Designing a nanobody against a SnoaL-like protein

The target is a SnoaL-like domain-containing protein from Actinomycetes, and the sequence used here may be one domain of it. The binder is a nanobody, a single antibody domain with three recognition loops, CDR1, CDR2 and CDR3.

Target sequence: MEITEAEVVDAAAKMVEAFSNSRTDDYFACFAEDATFLFHPEDRRLESRSAYRALWETWIEGGWKVTDCKSTNRRIQLHGPIALLTHDVETHTEENGTRETSFERETIVFAKNPDGSVSCLHEHLSVDPSLAK

Starting nanobody: QVQLQESGGGLVQAGGSLRLSCKASGIILRYYTMTWYRQAPGKERELVALITALGDIRTVDSVKGRFTISRDNVQNTVYLEMNNLKPEDTAVYYCNAKSGPHGTEYWGQGTQVTVSS

Backbone model:
């Protein structure tokens, strides 16, 4: 099965919206069980959806939440059933009464599954080098 | 207001031991990745050890086997047990807390560790 640009756009929009509103079940439904993650503050690769979800839930329990996420500069490459999406991410969070805004670049790898559904296989999040000091 | 307060530093002879403590208030540390950093004069701050909210531990090679990070969730405190101390371990040691890639990063004021020959 080949993945289409429209399917990638829809999958990314669903993921960003769930993330933006801290809707844990909807957000984690976007990932394959064996998805992997590289996040710049984590010094180890997360090797599964379950591993990432476990950390996410500790953050939520500690009073952290995402309040908004703006996805811009989207670029999509299609390779049969696999797509690469890159975008710039402006993330707004709240934690114990403190609000933060971060500016990052992200690569998301999507795959079209045999049943026709689309899942994220990998996420790589890095700081924006133009803002790094 | 969130505060991280380090204690337990001091002067110790080479081969000796110290236990650093970092007591947190304003956050519940079990939900945070807690990291010890150190900075020697004229050098960049470097990671020493961390413990994630899930209890996963990382210790840098230069102190592996000598330093141990641990957490007491009842006392809301993270520790760094430092054994077989060497002069090159002399630095200001800082406690750091962060809950995720987009979370607020909290720092303590630091505690001095000085290891004499």
């Amino acid at each position: 099965m080949e993945i289409t640009e429209a399917e990638v756009v829809d999958a990314a929009a669903k993921m960003v919206e769930a993330f933006s509103n801290s809707r844990t079940d909807d957000y984690f439904a976007c990932f394959a069980e064996d998805a992997t993650f590289l996040f710049h503050p984590e010094d180890r690769r997360l090797e599964s959806r379950s591993a990432y979800r476990a950390l996410w839930e500790t953050w939520i329990e500690g009073g952290w939440k995402v309040t908004d996420c703006k996805s811009t500069n989207r670029r999509i490459q299609l390779h049969g059933p696999i797509a690469l999406l890159t975008h710039d991410v402006e993330t707004h969070t709240e934690e114990n009464g403190t609000r933060e805004t971060s500016f990052e670049r992200e690569t998301i790898v999507f795959a079209k599954n045999p049943d026709g559904s689309v899942s994220c296989l990998h996420e790589h999040l890095s700081v924006d080098p133009s803002l790094a000091k | 207001q969130v505060q991280l307060q380090e204690s337990g530093g001091g002067l110790v002879q080479a081969g000796g031991s110290l236990r650093l403590s970092c007591k947190a208030s304003g956050i519940i540390l079990r939900y945070y990745t807690m990291t010890w950093y150190r900075q020697a004069p004229g050098k960049e701050r470097e990671l020493v050890a961390l413990i994630t909210a899930l209890g996963d531990i990382r210790t840098v090679d230069s102190v592996k086997g000598r330093f141990t990070i641990s957490r007491d969730n009842v006392q809301n405190t993270v520790y760094l047990e430092m054994n077989n101390l060497k002069p090159e371990d002399t630095a200001v040691y800082y406690c750091n807390a962060k809950s995720g890639p987009h979370g607020t990063e909290y720092w303590g004021q630091g505690t001095q560790v000085t290891v004499s020959s």

Residues are numbered sequentially along each chain, without an antibody numbering scheme. The target site combines helices (including F19, Y27 and much of Y52 to G62), strands (including F39, W64, E95, E104, E106, E123 and L125) and loops (H40 to R44, and N96). Every structure and outcome here is a computer prediction, and none has been tested by experiment.

Each mutant is made from the best design so far and compared with it. That is initially the starting nanobody, which has no reliably modelled position on the target.

1. K98E may render the binder less potent than the starting design. The replacement reverses a charge in CDR3, but neither version settles on the target convincingly, so no contact explains the difference. K98 stays.

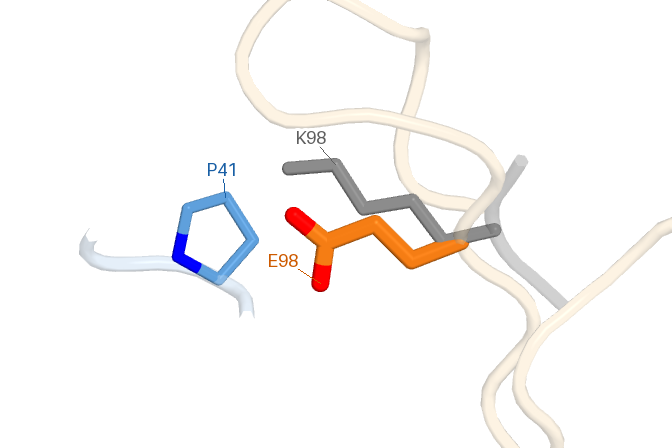
K98E near target P41, with the old side chain in gray, the new one in orange and target residues in blue. Dashes in these pictures mark polar contacts in a single prediction; the description keeps to bonds found in a majority of the models.

2. Put simply, S99V is predicted to make the binder stick less tightly. This CDR3 position gives up a hydroxyl for a branched, nonpolar side chain. The placement remains uncertain, so we cannot say whether a hydrogen bond is at stake. The binder keeps S99.

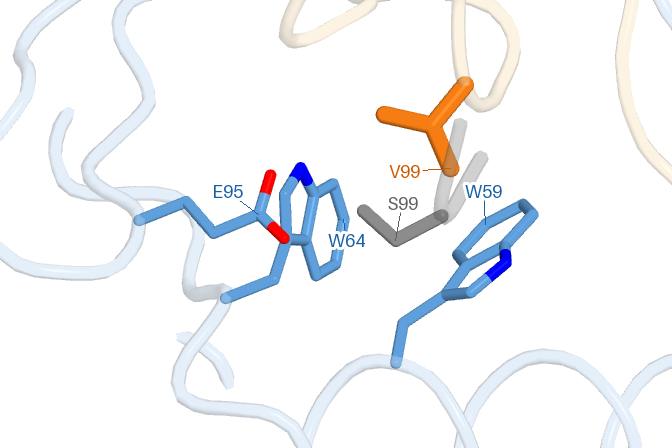
S99V with target W59, W64 and E95.

3. In predicted binding, the L54M mutant is impaired. Methionine keeps this CDR2 position hydrophobic while making it longer and more flexible. Again there is no dependable pose from which to read a cause, and the replacement is dropped.

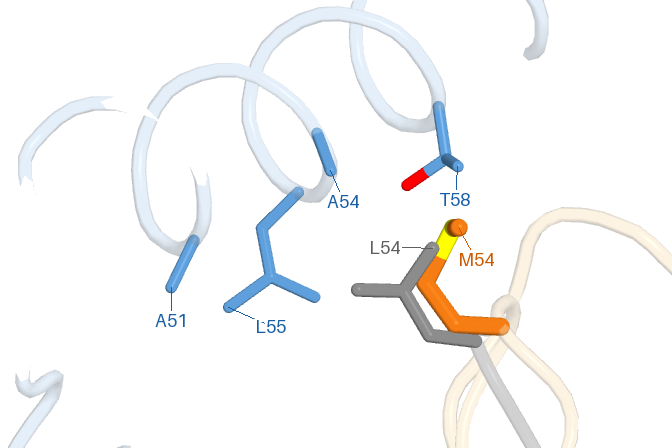
L54M with target A51, A54, L55 and T58.

4. For Y31Q with L54I, the computed verdict is a loss. One replacement exchanges an aromatic ring in CDR1 for an amide, and the other moves a side-chain branch in CDR2. With two changes and no reliable contacts, neither can be singled out. The starting sequence remains the best design so far.

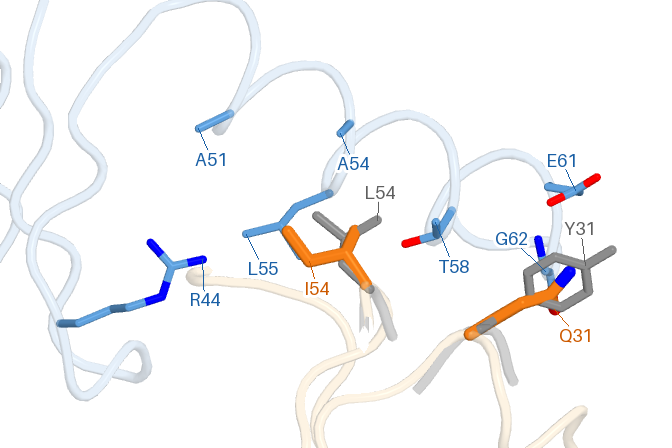
Y31Q and L54I with target residues including A54, L55, T58, E61 and G62.

5. T33K with L50R is expected to strengthen the complex. The nanobody now takes up a defined position. Its K33, in CDR1, donates a hydrogen bond to the backbone of target P41, while its R50, in CDR2, lies against target D43 and forms a salt bridge with it. Long, positive side chains suit a loop that carries the acidic E42 and D43, and they probably help fix the binder's orientation. The credit belongs to the pair, and both are carried forward.

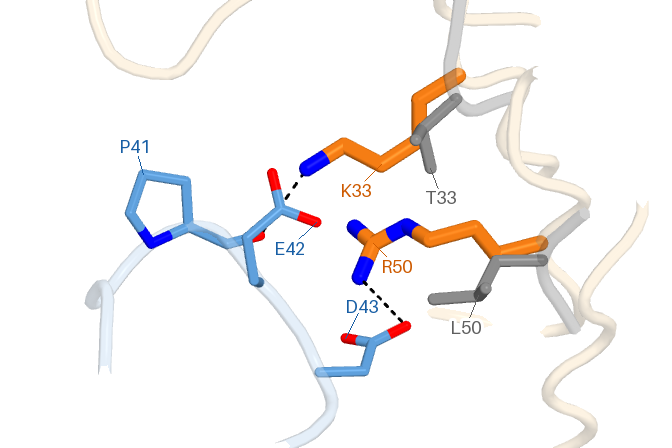
T33K and L50R with target P41, E42 and D43.

6. K33T with H102P may leave the binder less potent than the best design so far. Threonine at 33 loses the hydrogen bond to target P41 and only grazes E42. In CDR3, H102 lies against target T91, T93, S102 and E104, hydrogen bonding to E104 and, through its backbone, to T93. Proline gives up both bonds, though it makes a backbone hydrogen bond to target W64. The lost polar contacts plausibly outweigh the new ones, but either replacement could be responsible. Neither is kept.

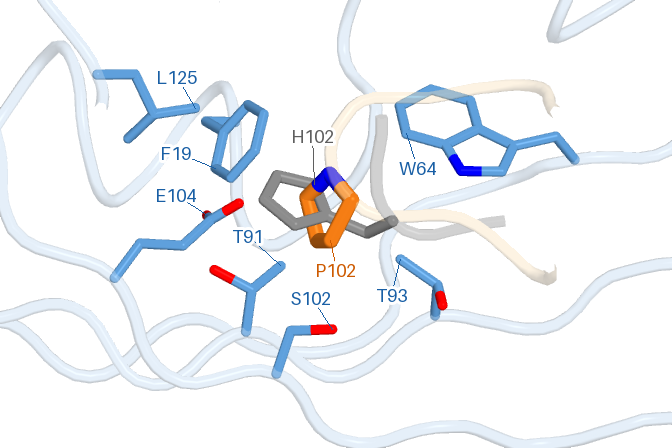
H102P with target residues including W64, T91, T93, S102 and E104.

7. P101R is predicted to make the binder stick far more tightly. Proline at this CDR3 position rests on just P41 and W59 of the target. Arginine reaches much further, packing against target F19, F39, Y52, W59 and L125, hydrogen bonding to Y27 and Y52, and forming salt bridges with E106 and E123. This looks like a pocket well matched to arginine: aromatic and aliphatic walls surround the long side chain, and two carboxylates answer its charge. Nearby CDR3 residues lose several backbone hydrogen bonds, apparently a small price. R101 joins the best design so far.

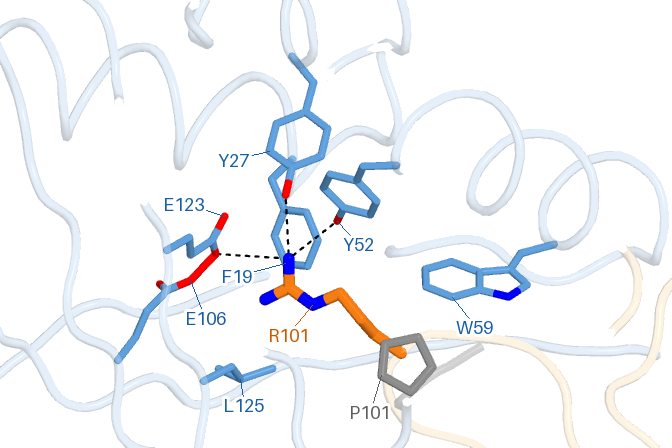
P101R with target F19, Y27, Y52, W59, E106, E123 and L125.

8. Binding-wise, the mutant carrying Y31L and G100F is predicted to be severely impaired. Binder Y31 lies against target T58, E61 and G62, whereas leucine contacts T58 and W59. In CDR3, G100 only brushes target W59 and W64, while phenylalanine packs against both and against L55. The binder shifts, however, losing the salt bridge from its K33 to target E42 and the hydrogen bond from its Y32 to target N96. The added bulk may push the loops out of register, though the two replacements cannot be separated. New hydrophobic contacts can come at the expense of existing ones, and this pair is discarded.

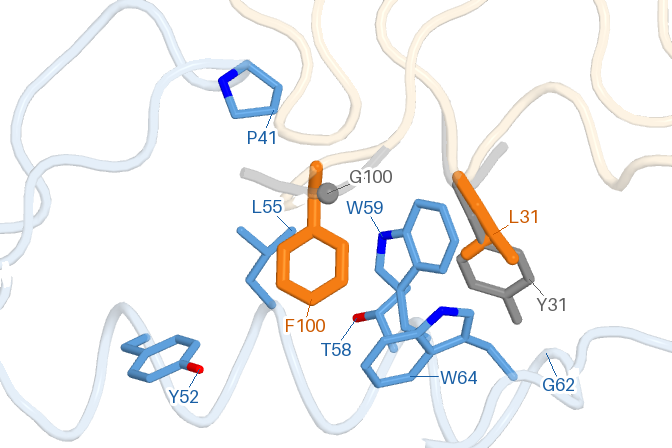
Y31L and G100F, with the old binder laid onto the new pose, beside target residues including L55, T58, W59, G62 and W64.

9. For K98E, made this time in the binder carrying K33, R50 and R101, the predicted verdict is a gain. Lysine and glutamate each make only marginal contact with target P41, so the contacts do not explain the result. The same replacement fared worse in the starting sequence, which shows that an outcome can depend on the rest of the design. E98 is carried forward.

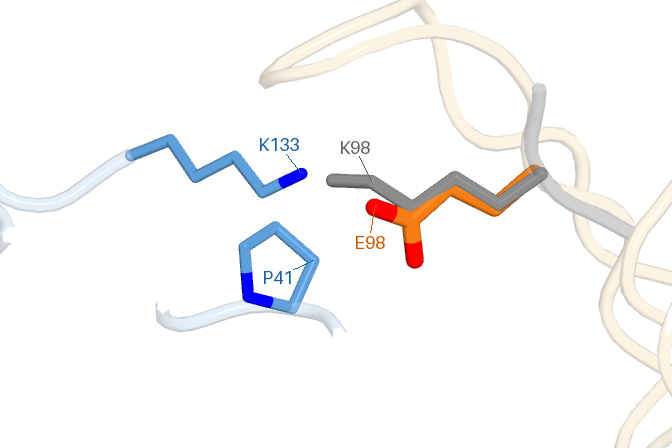
K98E with target P41 and K133.

10. Together, I28D and H102S are expected to strengthen the complex. Position 28, in CDR1, has no consistent contact with the target in either form. At 102, histidine packs against target S102, E104 and K133 and hydrogen bonds to E104. Serine gives up the packing but hydrogen bonds to both S102 and E104 of the target, and binder Y106 gains a hydrogen bond to target E95. A small hydroxyl may fit this polar strand better than a ring, although a contribution from D28 cannot be excluded. Both replacements are kept.

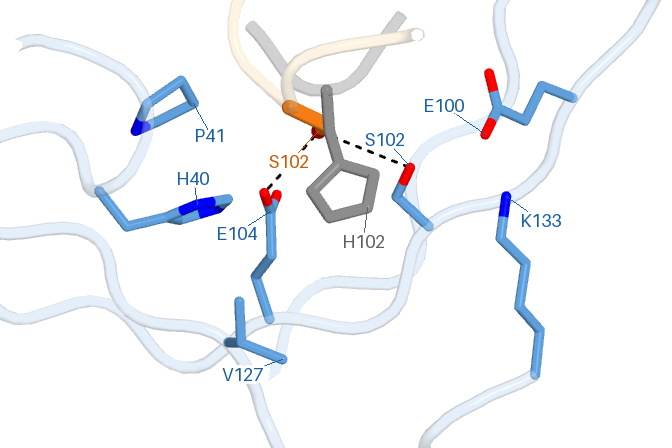
H102S with target residues including H40, P41, S102, E104 and K133.

11. R50L with S102G may render the binder less potent than the best design so far. Leucine cannot form the salt bridge to target D43, and glycine has no hydroxyl to offer target S102 and E104. Binder K33 also loses its salt bridge to target E42. Binder R58 now packs on target D43, but comes close to the like-charged target R44. Both replacements remove polar contacts, so either could account for the decline. The binder retains R50 and S102.

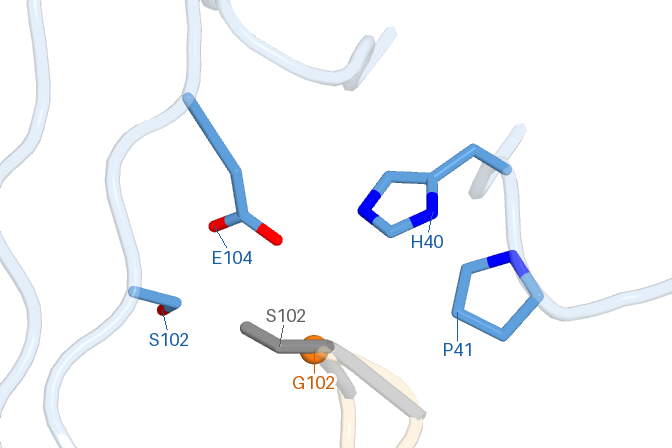
S102G with target H40, P41, S102 and E104.

12. Put simply, I27A with T104S is predicted to leave the binder sticking about as before. Position 27, in CDR1, hardly reaches target N96 with either side chain. At 104, in CDR3, serine preserves the hydrogen bond to target E100 while giving up threonine's packing, which suggests that the hydroxyl is the useful part. Binder R101 loses its hydrogen bond to target Y27 with no evident cost. The pair brings no advantage and is not adopted.

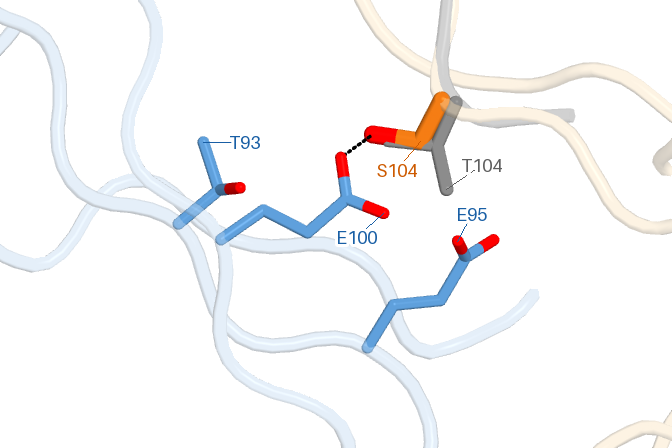
T104S with target T93, E95 and E100.

13. In predicted binding, the K33I mutant is greatly impaired. Lysine provides both a hydrogen bond to the backbone of target P41 and a salt bridge to E42. Isoleucine's side chain can make neither, and the nanobody no longer has a reliable pose. Because this replacement is made alone, it isolates position 33 and supports the inference that lysine helps anchor the binder on the acidic loop. K33 stays.

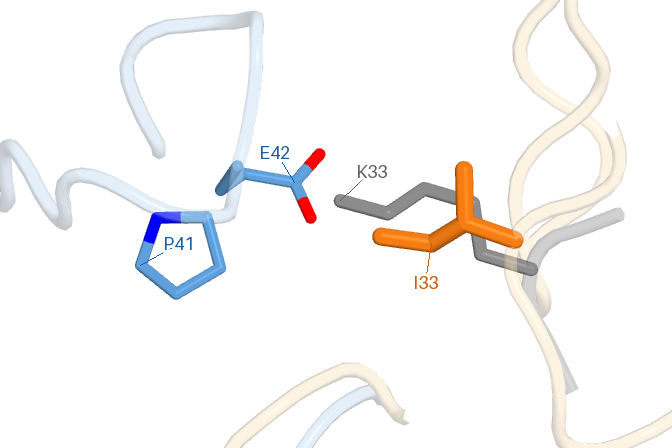
K33I with target P41 and E42.

14. For R101G, the computed verdict is a heavy loss. Removing the side chain gives up the packing against target F19, F39, W59, W64 and L125, the hydrogen bond to Y27, and the salt bridges to E106 and E123. Glycine offers only a backbone hydrogen bond to target W64. The pose shifts, and the binder's Y31 and Y32 lose their contacts with target T58 and E95, respectively. Since both proline and glycine fare much worse than arginine, filling this pocket and pairing with its charges appears central to the interface. R101 is retained.

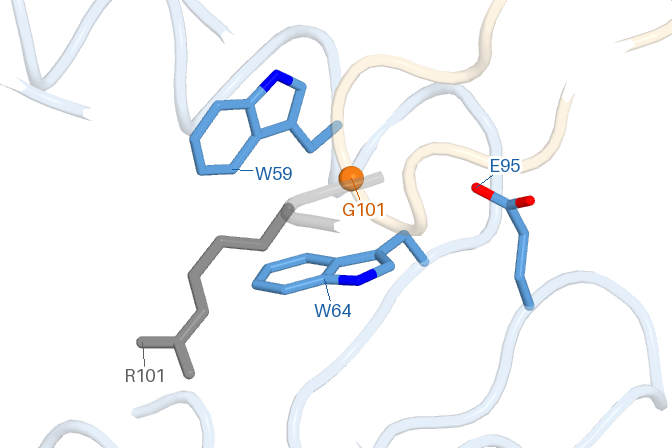
R101G, with the old binder laid onto the new pose, beside target W59, W64 and E95.

15. L54D with Y106F is expected to leave the complex about as strong as before. Binder L54 packs on A54, L55 and T58 of a target helix, and aspartate keeps no lasting contact there. Phenylalanine at 106, in CDR3, still lies against target E95 but lacks the hydroxyl to hydrogen bond with it. Binder A53 also leaves target T58, and the bond from R101 to target Y27 is lost again. These contacts seem dispensable here, unless the two replacements offset each other. The best design so far is unchanged.

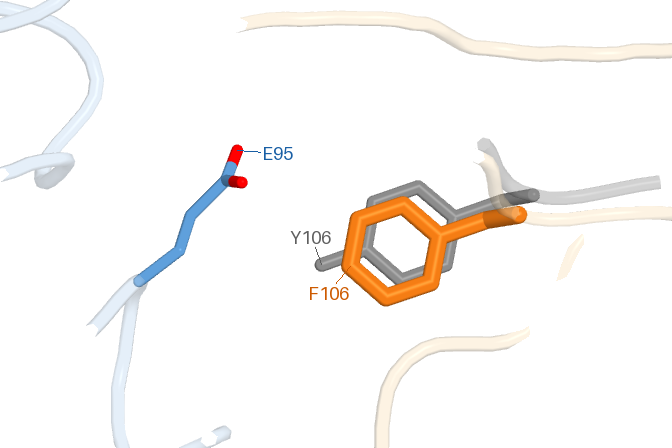
Y106F with target E95.

The overall best design is mutant 10, which carries I28D, T33K, L50R, K98E, P101R and H102S. It has a confidently modelled interface and is predicted to bind far better than the starting nanobody.

Final nanobody: QVQLQESGGGLVQAGGSLRLSCKASGIDLRYYKMTWYRQAPGKERELVARITALGDIRTVDSVKGRFTISRDNVQNTVYLEMNNLKPEDTAVYYCNAESGRSGTEYWGQGTQVTVSS

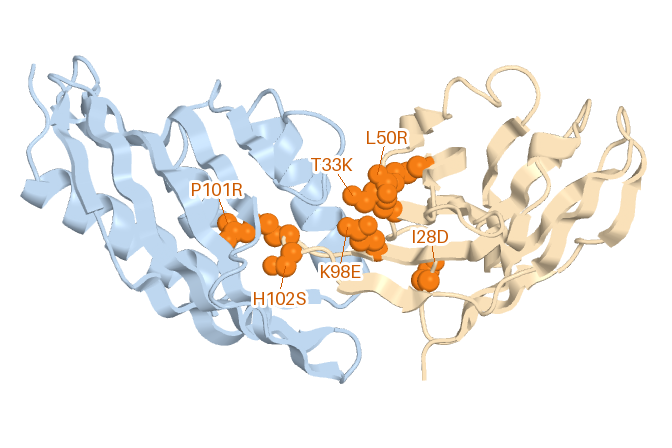
The whole final complex, with the target in pale blue, the binder in pale orange and the side chains that differ from the start as orange spheres.

What does this target want from a binder? Above all, the predictions favor positive side chains at two places. Arginine at binder position 101 fills the pocket lined by target F19, F39, W59, W64 and L125 and pairs with E106 and E123. Lysine at binder position 33 holds the target loop at P41 and E42. Each is supported by a replacement made alone. Beside K33, the binder's R50 and R58 pair with target D43, though neither is tested in isolation.

Around these anchors, the predictions favor small hydroxyl side chains facing the target's strands: serine at binder 102 for target S102 and E104, and threonine or serine at binder 104 for target E100. Binder Y32 and S99 hydrogen bond to target E95, and binder Y31 rests on the helix at target T58. Glutamate is preferred at binder 98 once the anchors are present, for reasons the contacts do not reveal. Binder positions 27, 54 and 106 appear more tolerant in the anchored design. The changes to avoid are those that empty the pocket at 101, strip the charge from the side chains facing the acidic loop, or combine a bulky residue at 100 with the loss of Y31.